# Interface mutations in a minibinder against a Cryptosporangium response regulator

The target is a response regulator receiver domain-containing protein from Cryptosporangium.

Target sequence: MMKAFAPATTLAEPRVPTTGAQVLVIDDDPDIRAMLEWALSRSGLDVATAVDGRTGLAAASALRPDLIVLDVMMPGQSGLLVCDQLRRTSSTMTTPILMLSAAPTETNMAWGREAGANAFLAKPLSPALLTAHVHRMLDEGPATPPPWHAPRSR

Starting minibinder sequence: MRKEISDREFSFLERYIFRNKIIEKLKSEFYDEAREELGPDAGAVEIMKRVYEKLFRENPEEFLEDFKNSKGVDDEPVERFERILRRLRER

Folding the sequences together gives this model.
Amino acid sequence: MMKAFAPATTLAEPRVPTTGAQVLVIDDDPDIRAMLEWALSRSGLDVATAVDGRTGLAAASALRPDLIVLDVMMPGQSGLLVCDQLRRTSSTMTTPILMLSAAPTETNMAWGREAGANAFLAKPLSPALLTAHVHRMLDEGPATPPPWHAPRSR
Amino acid sequence: MRKEISDREFSFLERYIFRNKIIEKLKSEFYDEAREELGPDAGAVEIMKRVYEKLFRENPEEFLEDFKNSKGVDDEPVERFERILRRLRER
């Protein structure tokens, strides 16, 4: 655990004409979705949820969230594939993506980064630490797309 | 072409590979080869698909045995895996 107390308790996020950033949570586990919705909403964020990759991609395009929390292990569609597709879509290609994994290894975190994820958190989740990470990523703003998303002039 | 792993097949394989740490058995040679073949603009999913295709072609028996011994793998996932294996090797 990082001792990044400033992001967890800071008011560094500006109060400029924003009432709360919108976060989309894509996870097939109803307990995880409920916990994240509760924790993030309590911290002042607007939370939307999706139960799978297909509905998550549709929601991301429709809502244009400020950040996406994305589970790696979903039935039917890998979170890596979802992340790749988000990076290839103009409306979401710079949206910060936080991936959740039950057993992150150096290898699967590296693959997640190559697919376009910006950060990882291990399950089981500490609501406080997750919330701090989400706010830190929101403060950092839009992500840089991966190189393979780069111009298709060639 | 006909030797390409689909998105659905990729998602199926990924579900079990994370649990089994099969990806830790990927040789850097296959990864390097895949990256060279696909070019610098290839994304991680494309590269991983190509690595799986190479594993099916070059190390099919080892790959199948590792899959069979994975947690949560019963008869139905093995049958699906074997179907992918046969499809990729027959052509």

All structures and mutational effects described here are computed predictions for the binding interface, not measurements.

## F10M

Replacing Phe10 with methionine in helix 1 of the binder is predicted to diminish binding relative to the starting design, which serves as the first template. Phe10 rests against Ser78 in a target loop, whereas the Met10 variant cannot be placed reliably on the target. Methionine is also hydrophobic, so the result suggests that the flat, rigid shape of the ring matters here. The template keeps Phe10.

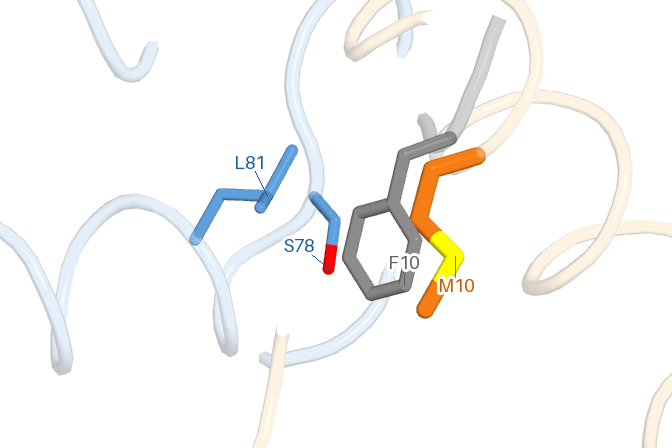
F10M is shown beside target Ser78 and Leu81, with the old side chain in gray, the new one in orange and target residues in blue. Throughout, dashed lines are the polar contacts of just the one model drawn; the text follows the consensus of the predictions, so the two can differ.

## E14I

The helix 1 mutation E14I is expected to reduce affinity. In the template, binder Glu14 also lies against target Ser78, but with isoleucine the bound arrangement becomes uncertain. A long, flexible side chain with a polar tip may suit the neighborhood of this serine better than a branched hydrocarbon. The mutation is discarded.

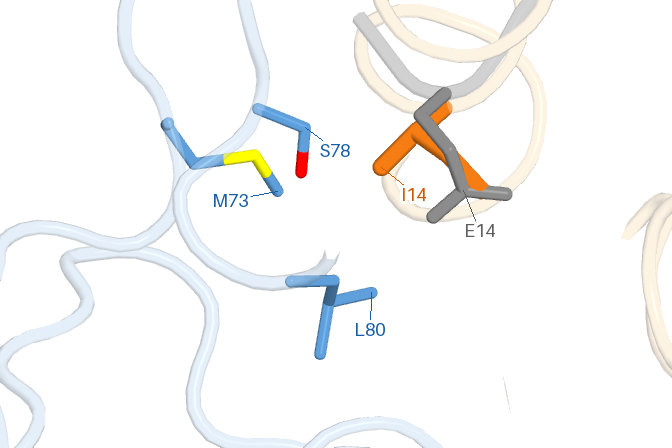
E14I is shown with target Met73, Ser78 and Leu80.

## L55I

Exchanging Leu55 for isoleucine in binder helix 3 is predicted to boost binding. Neither residue makes persistent contact with the target, but contacts appear elsewhere: binder Glu24 and Lys27 in helix 2 meet target Thr105 and Thr107, respectively, and binder Tyr52 reaches target Trp111. The effect is probably indirect. Moving the side-chain branch closer to the backbone may alter how the binder's helices fit together and bring more of their surface to the target. The L55I variant becomes the template.

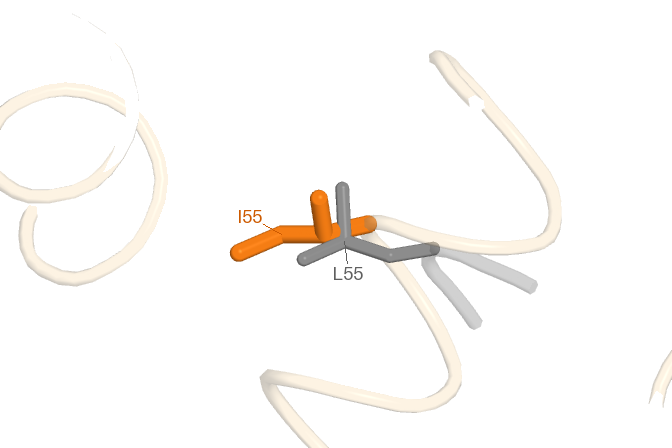
L55I is shown with no target residue near enough to be drawn.

## D7Q

On the new template, D7Q in helix 1 is expected to reduce affinity sharply. Binder Asp7 sits against Leu81 in a target helix, and the Gln7 variant has no well-defined binding mode. Glutamine adds a methylene group and removes the negative charge, either of which could matter. A contact with leucine does not by itself explain so large an effect. Asp7 is retained.

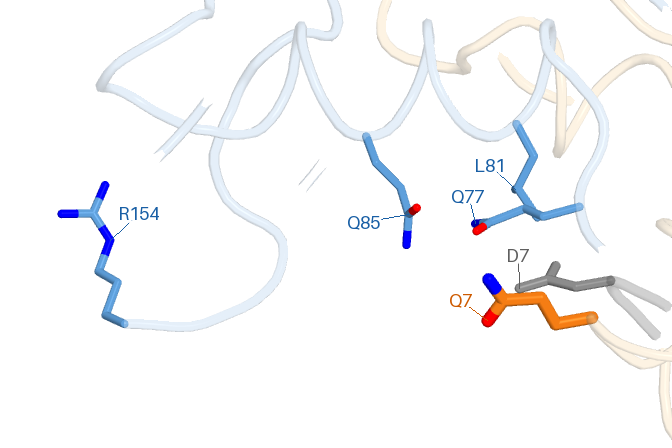
D7Q is shown with target Gln77, Leu81, Gln85 and Arg154.

## A44Y

Tyrosine in place of Ala44, in binder helix 3, is predicted to diminish binding greatly. The alanine lies close to target Glu114, Ala115 and Trp148, while the tyrosine variant yields no dependable model of the complex. A methyl group allows helices to approach closely, and a bulky phenol ring plausibly crowds them apart. The template is unchanged.

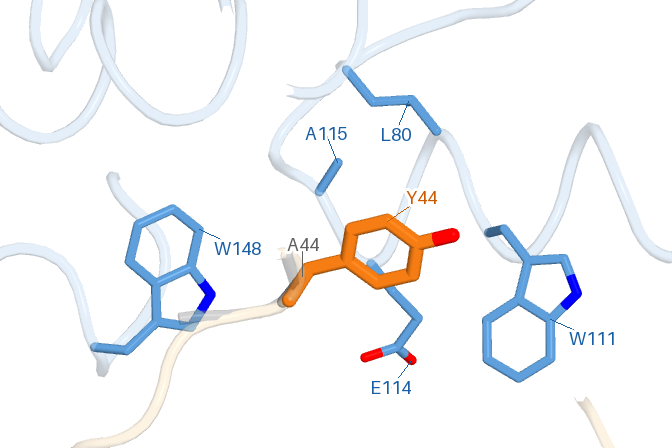
A44Y is shown among target Leu80, Trp111, Glu114, Ala115 and Trp148.

## S11D+K27Y+S70A

Together, S11D in helix 1, K27Y in helix 2 and S70A in a loop are expected to reduce affinity markedly. In the template, binder Ser11 fits against target Gln77 and Ser78 and hydrogen-bonds to the Ser78 backbone. Binder Lys27 lies along target Thr107 and Trp111, and binder Ser70 has no lasting contact with the target.

The variant's position on the target is unresolved. Aspartate cannot donate a side-chain hydrogen bond as serine can, and tyrosine is bulkier and less flexible than lysine, so either interface mutation could be responsible. Their effects cannot be separated, and none of the three mutations is kept.

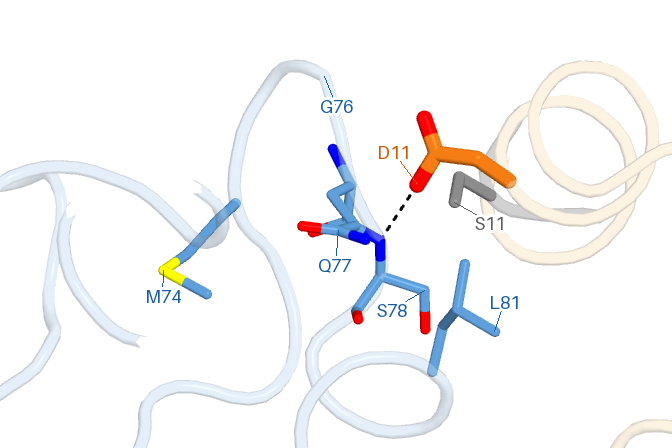
S11D is shown with target Met74, Gly76, Gln77, Ser78 and Leu81.

## F18S

Shortening Phe18 to serine in binder helix 1 is predicted to boost binding strongly. Phe18 contacts target Met73 and Ala103, whereas Ser18 only grazes Met73. Elsewhere, binder Arg15 gains a contact with target Pro75, and binder Ala44 loses its contact with target Ala115.

Removing an aromatic ring from an interface is often costly, but here the ring may hold helix 1 away from the target loop that carries Pro75. On this reading, a small polar residue lets its neighbors settle into a better fit. F18S joins L55I in the template.

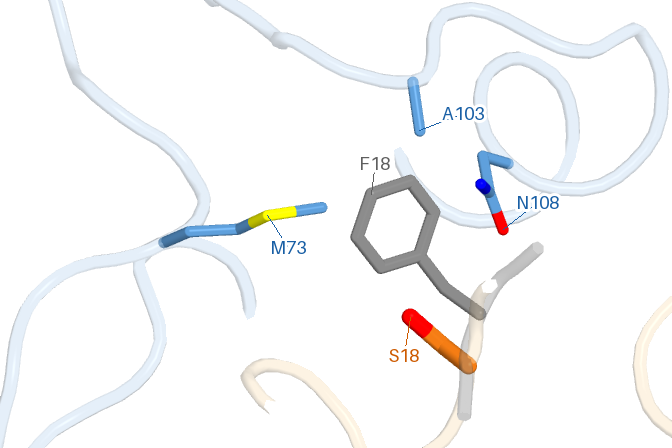
F18S is shown with target Met73, Ala103 and Asn108.

## D7S+E14D+V51K

A large reduction in affinity is expected when D7S and E14D in helix 1 are combined with V51K in helix 3. In the template, binder Asp7 contacts target Leu81, binder Glu14 now lies against target Leu80 and Trp111, and binder Val51 also meets Trp111. No reliable bound structure emerges for the variant.

Aspartate may be too short to reproduce the Glu14 contacts, and lysine puts a charge where a compact hydrophobic side chain touches the target's indole ring. The loss cannot be assigned to any one mutation, and the template stands.

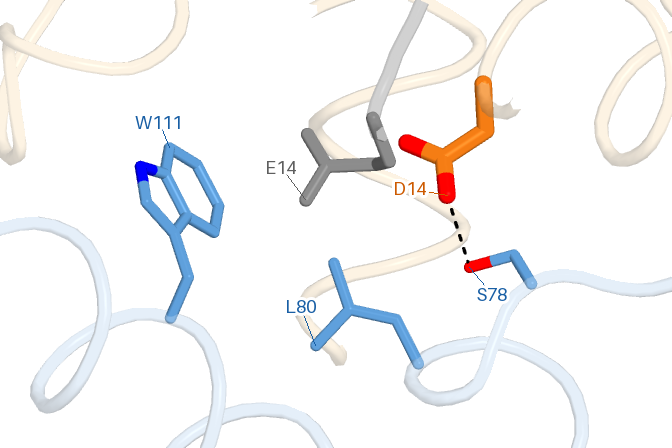
E14D is shown with target Ser78, Leu80 and Trp111.

## Y31W

Predicted binding is essentially unchanged by Y31W in helix 2. Binder Tyr31 lies against target Trp111 and Glu114 and forms a hydrogen bond with Glu114. Trp31 touches the same residues without that bond, and binder Phe10 gains a contact with target Trp111. Either the added packing offsets the lost hydrogen bond or the bond contributes little. With no clear gain, the template keeps Tyr31.

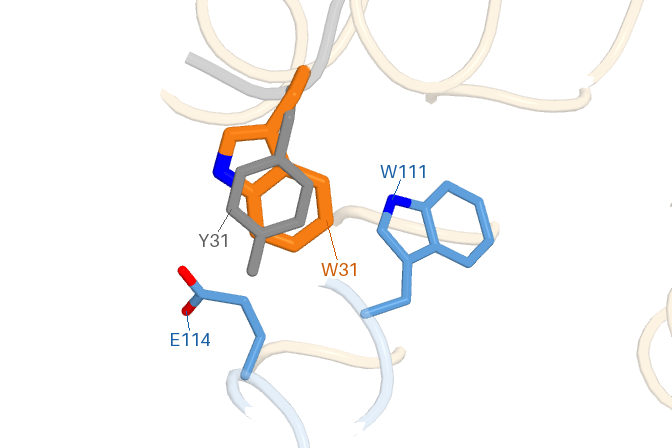
Y31W is shown beside target Trp111 and Glu114.

## E24G

E24G, in helix 2, is expected to reduce affinity substantially. Binder Glu24 hydrogen-bonds to target Thr105 and lies against both Thr105 and Thr107. Gly24 retains only a marginal contact with Thr107, and a new hydrogen bond from the backbone of binder Ser18 to target Asn108 does not make up the difference. Losing the Thr105 interaction is a likely cause, and glycine's low helix propensity may add to it. The mutation is not kept.

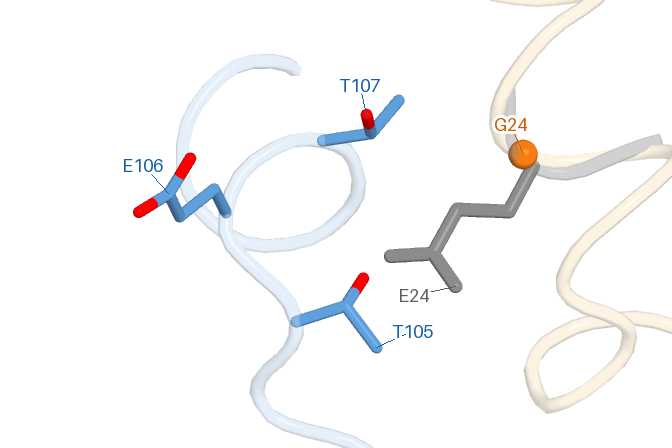
E24G is shown with target Thr105, Glu106 and Thr107.

## D7F+E24Q+K27D

The variant carrying D7F in helix 1 with E24Q and K27D in helix 2 is predicted to diminish binding severely. In the template, binder Asp7 touches target Leu81, and binder Glu24 hydrogen-bonds to target Thr105. Binder Lys27 lies along target Thr107 and Trp111 and now also hydrogen-bonds to target Asn108.

The modelled complex is too uncertain for new contacts to be assigned. Phenylalanine adds bulk at position 7, glutamine removes the charge at position 24, and aspartate has neither the reach nor the donor group of lysine at position 27. Any of these could contribute, and all three are dropped.

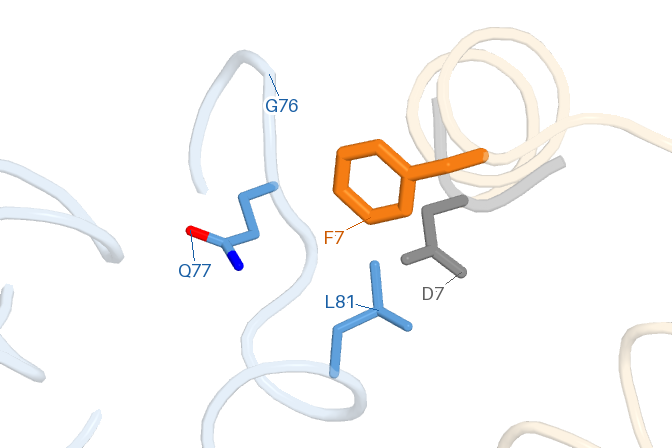
D7F is shown near target Gly76, Gln77 and Leu81, with the variant superimposed on the template's pose.

## Y31I

With isoleucine in place of Tyr31 in binder helix 2, predicted binding is greatly diminished. Ile31 still touches target Trp111 but loses both the packing and the hydrogen bond with target Glu114. Binder Ala44 regains its contact with target Ala115, while binder Glu24 loses its contact with target Thr107.

Tryptophan also gives up the hydrogen bond, with no apparent penalty. The comparison suggests that position 31 chiefly needs a ring broad enough to span target Trp111 and Glu114. Y31I is not carried forward.

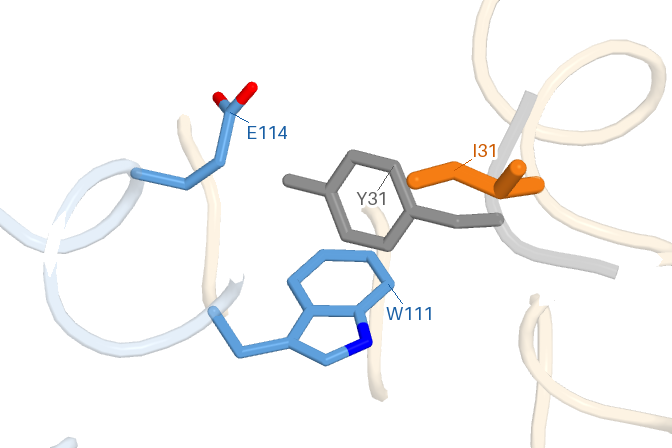
Y31I is shown beside target Trp111 and Glu114.

## E24K

The charge reversal E24K in helix 2 is expected to reduce affinity steeply. Binder Glu24 engages target Thr105 and Thr107, whereas the lysine variant has no trustworthy placement. A lysine ammonium group cannot accept a hydrogen bond, so this result and that of E24G both point to a need for an acceptor facing target Thr105. The template stays as it is.

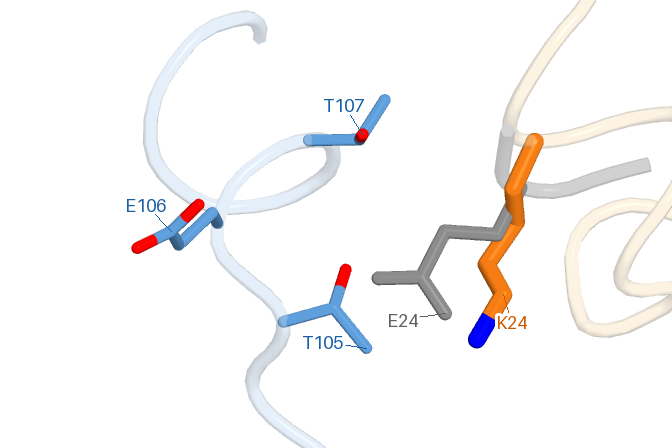
E24K is shown with target Thr105, Glu106 and Thr107.

## K21P+E24D+Y31W

Combining K21P, E24D and Y31W, all in helix 2, is expected to enhance affinity. Binder position 21 makes no sustained target contact as either lysine or proline. Binder Asp24 preserves the packing and hydrogen bond with target Thr105 but no longer touches Thr107. As before, binder Trp31 covers target Trp111 and Glu114 without the hydrogen bond, and binder Phe10 gains contact with Trp111.

Because Y31W alone is neutral, the gain probably involves K21P, E24D or an interplay among the mutations. Proline may stiffen the start of the helix, and aspartate presents a carboxylate on a shorter, less mobile side chain, but neither is tested alone. The template takes on all three mutations.

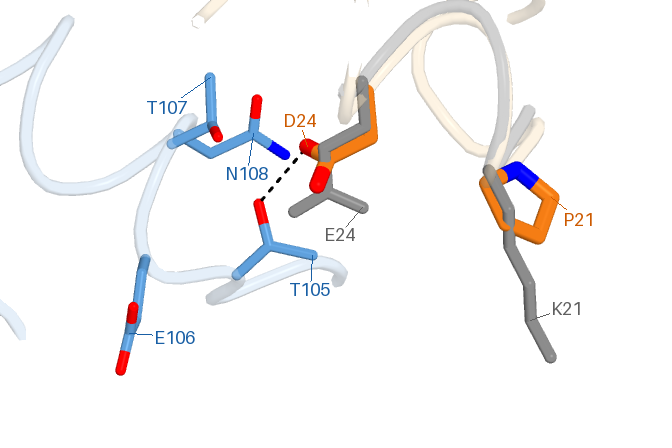
E24D and K21P are shown with target Thr105, Glu106, Thr107 and Asn108.

## D7L+R15N+R19K

D7L and R15N in helix 1, together with R19K in the following loop, are predicted to diminish binding. Binder Leu7 maintains the contact with target Leu81, and binder Lys19, like Arg19, only brushes target Met73. Binder Arg15 hydrogen-bonds to the backbone of target Met73 and lies against Pro75, whereas Asn15 bonds to the backbone of target Met74 and loses the Pro75 contact.

Binder Ala44 gains a contact with target Trp148, but binder Phe10 loses those with target Ser78 and Trp111. Helix 1 may therefore sit less snugly, although no single mutation can be blamed. The variant is set aside.

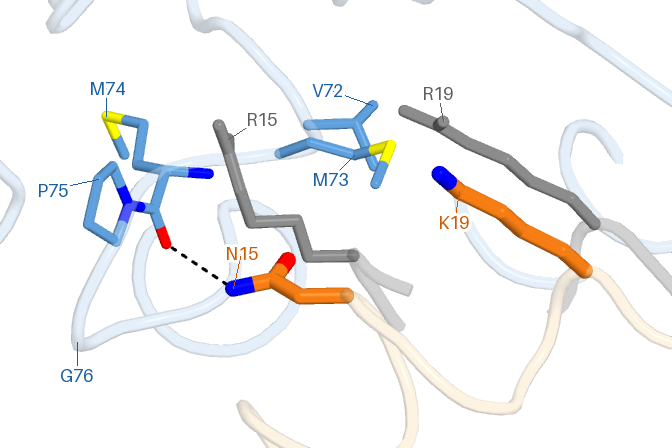
R15N and R19K are shown with target Val72, Met73, Met74, Pro75 and Gly76.

## Final design: F18S+K21P+E24D+Y31W+L55I

The best design overall carries F18S+K21P+E24D+Y31W+L55I. These mutations are predicted to boost binding greatly over the starting design, and the interface is modelled with confidence.

Final sequence: MRKEISDREFSFLERYISRNPIIDKLKSEFWDEAREELGPDAGAVEIMKRVYEKIFRENPEEFLEDFKNSKGVDDEPVERFERILRRLRER

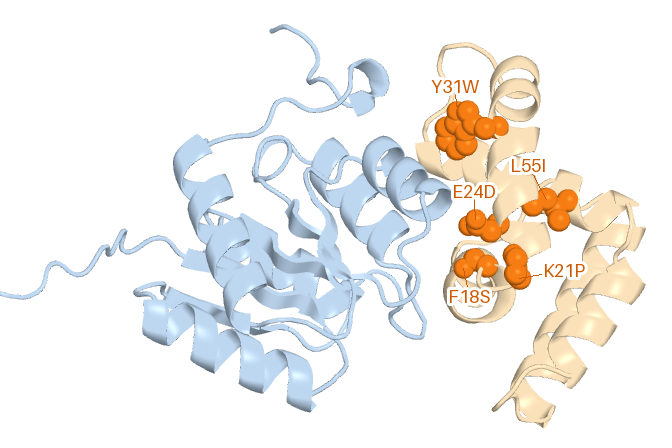
The whole final complex is shown with the target in pale blue, the binder in pale orange and side chains that differ from the start as orange spheres.

The predictions favor a binder that surrounds target Trp111 with aromatic and aliphatic surface, supplied here by binder Phe10, Trp31, Met48, Val51 and Tyr52 and the long side chains of Glu14 and Lys27. Position 10 does better with phenylalanine than methionine, position 14 with glutamate than isoleucine, and position 31 with tyrosine or tryptophan than isoleucine.

Around this center, the favored design makes hydrogen bonds from binder Ser11 and Arg15 to the backbone of target Ser78 and Met73, and from binder Lys27 to target Asn108, although these binder positions are varied only in combination. A carboxylate at binder position 24 suits target Thr105, and aspartate is the preferred residue among those tried at position 7, beside target Leu81.

The models also favor small side chains at binder positions 18 and 44, and isoleucine behind the interface at position 55. They argue against bulky rings at 18 and 44, removal of the rings at 10 and 31, and loss or reversal of the negative charge at 24.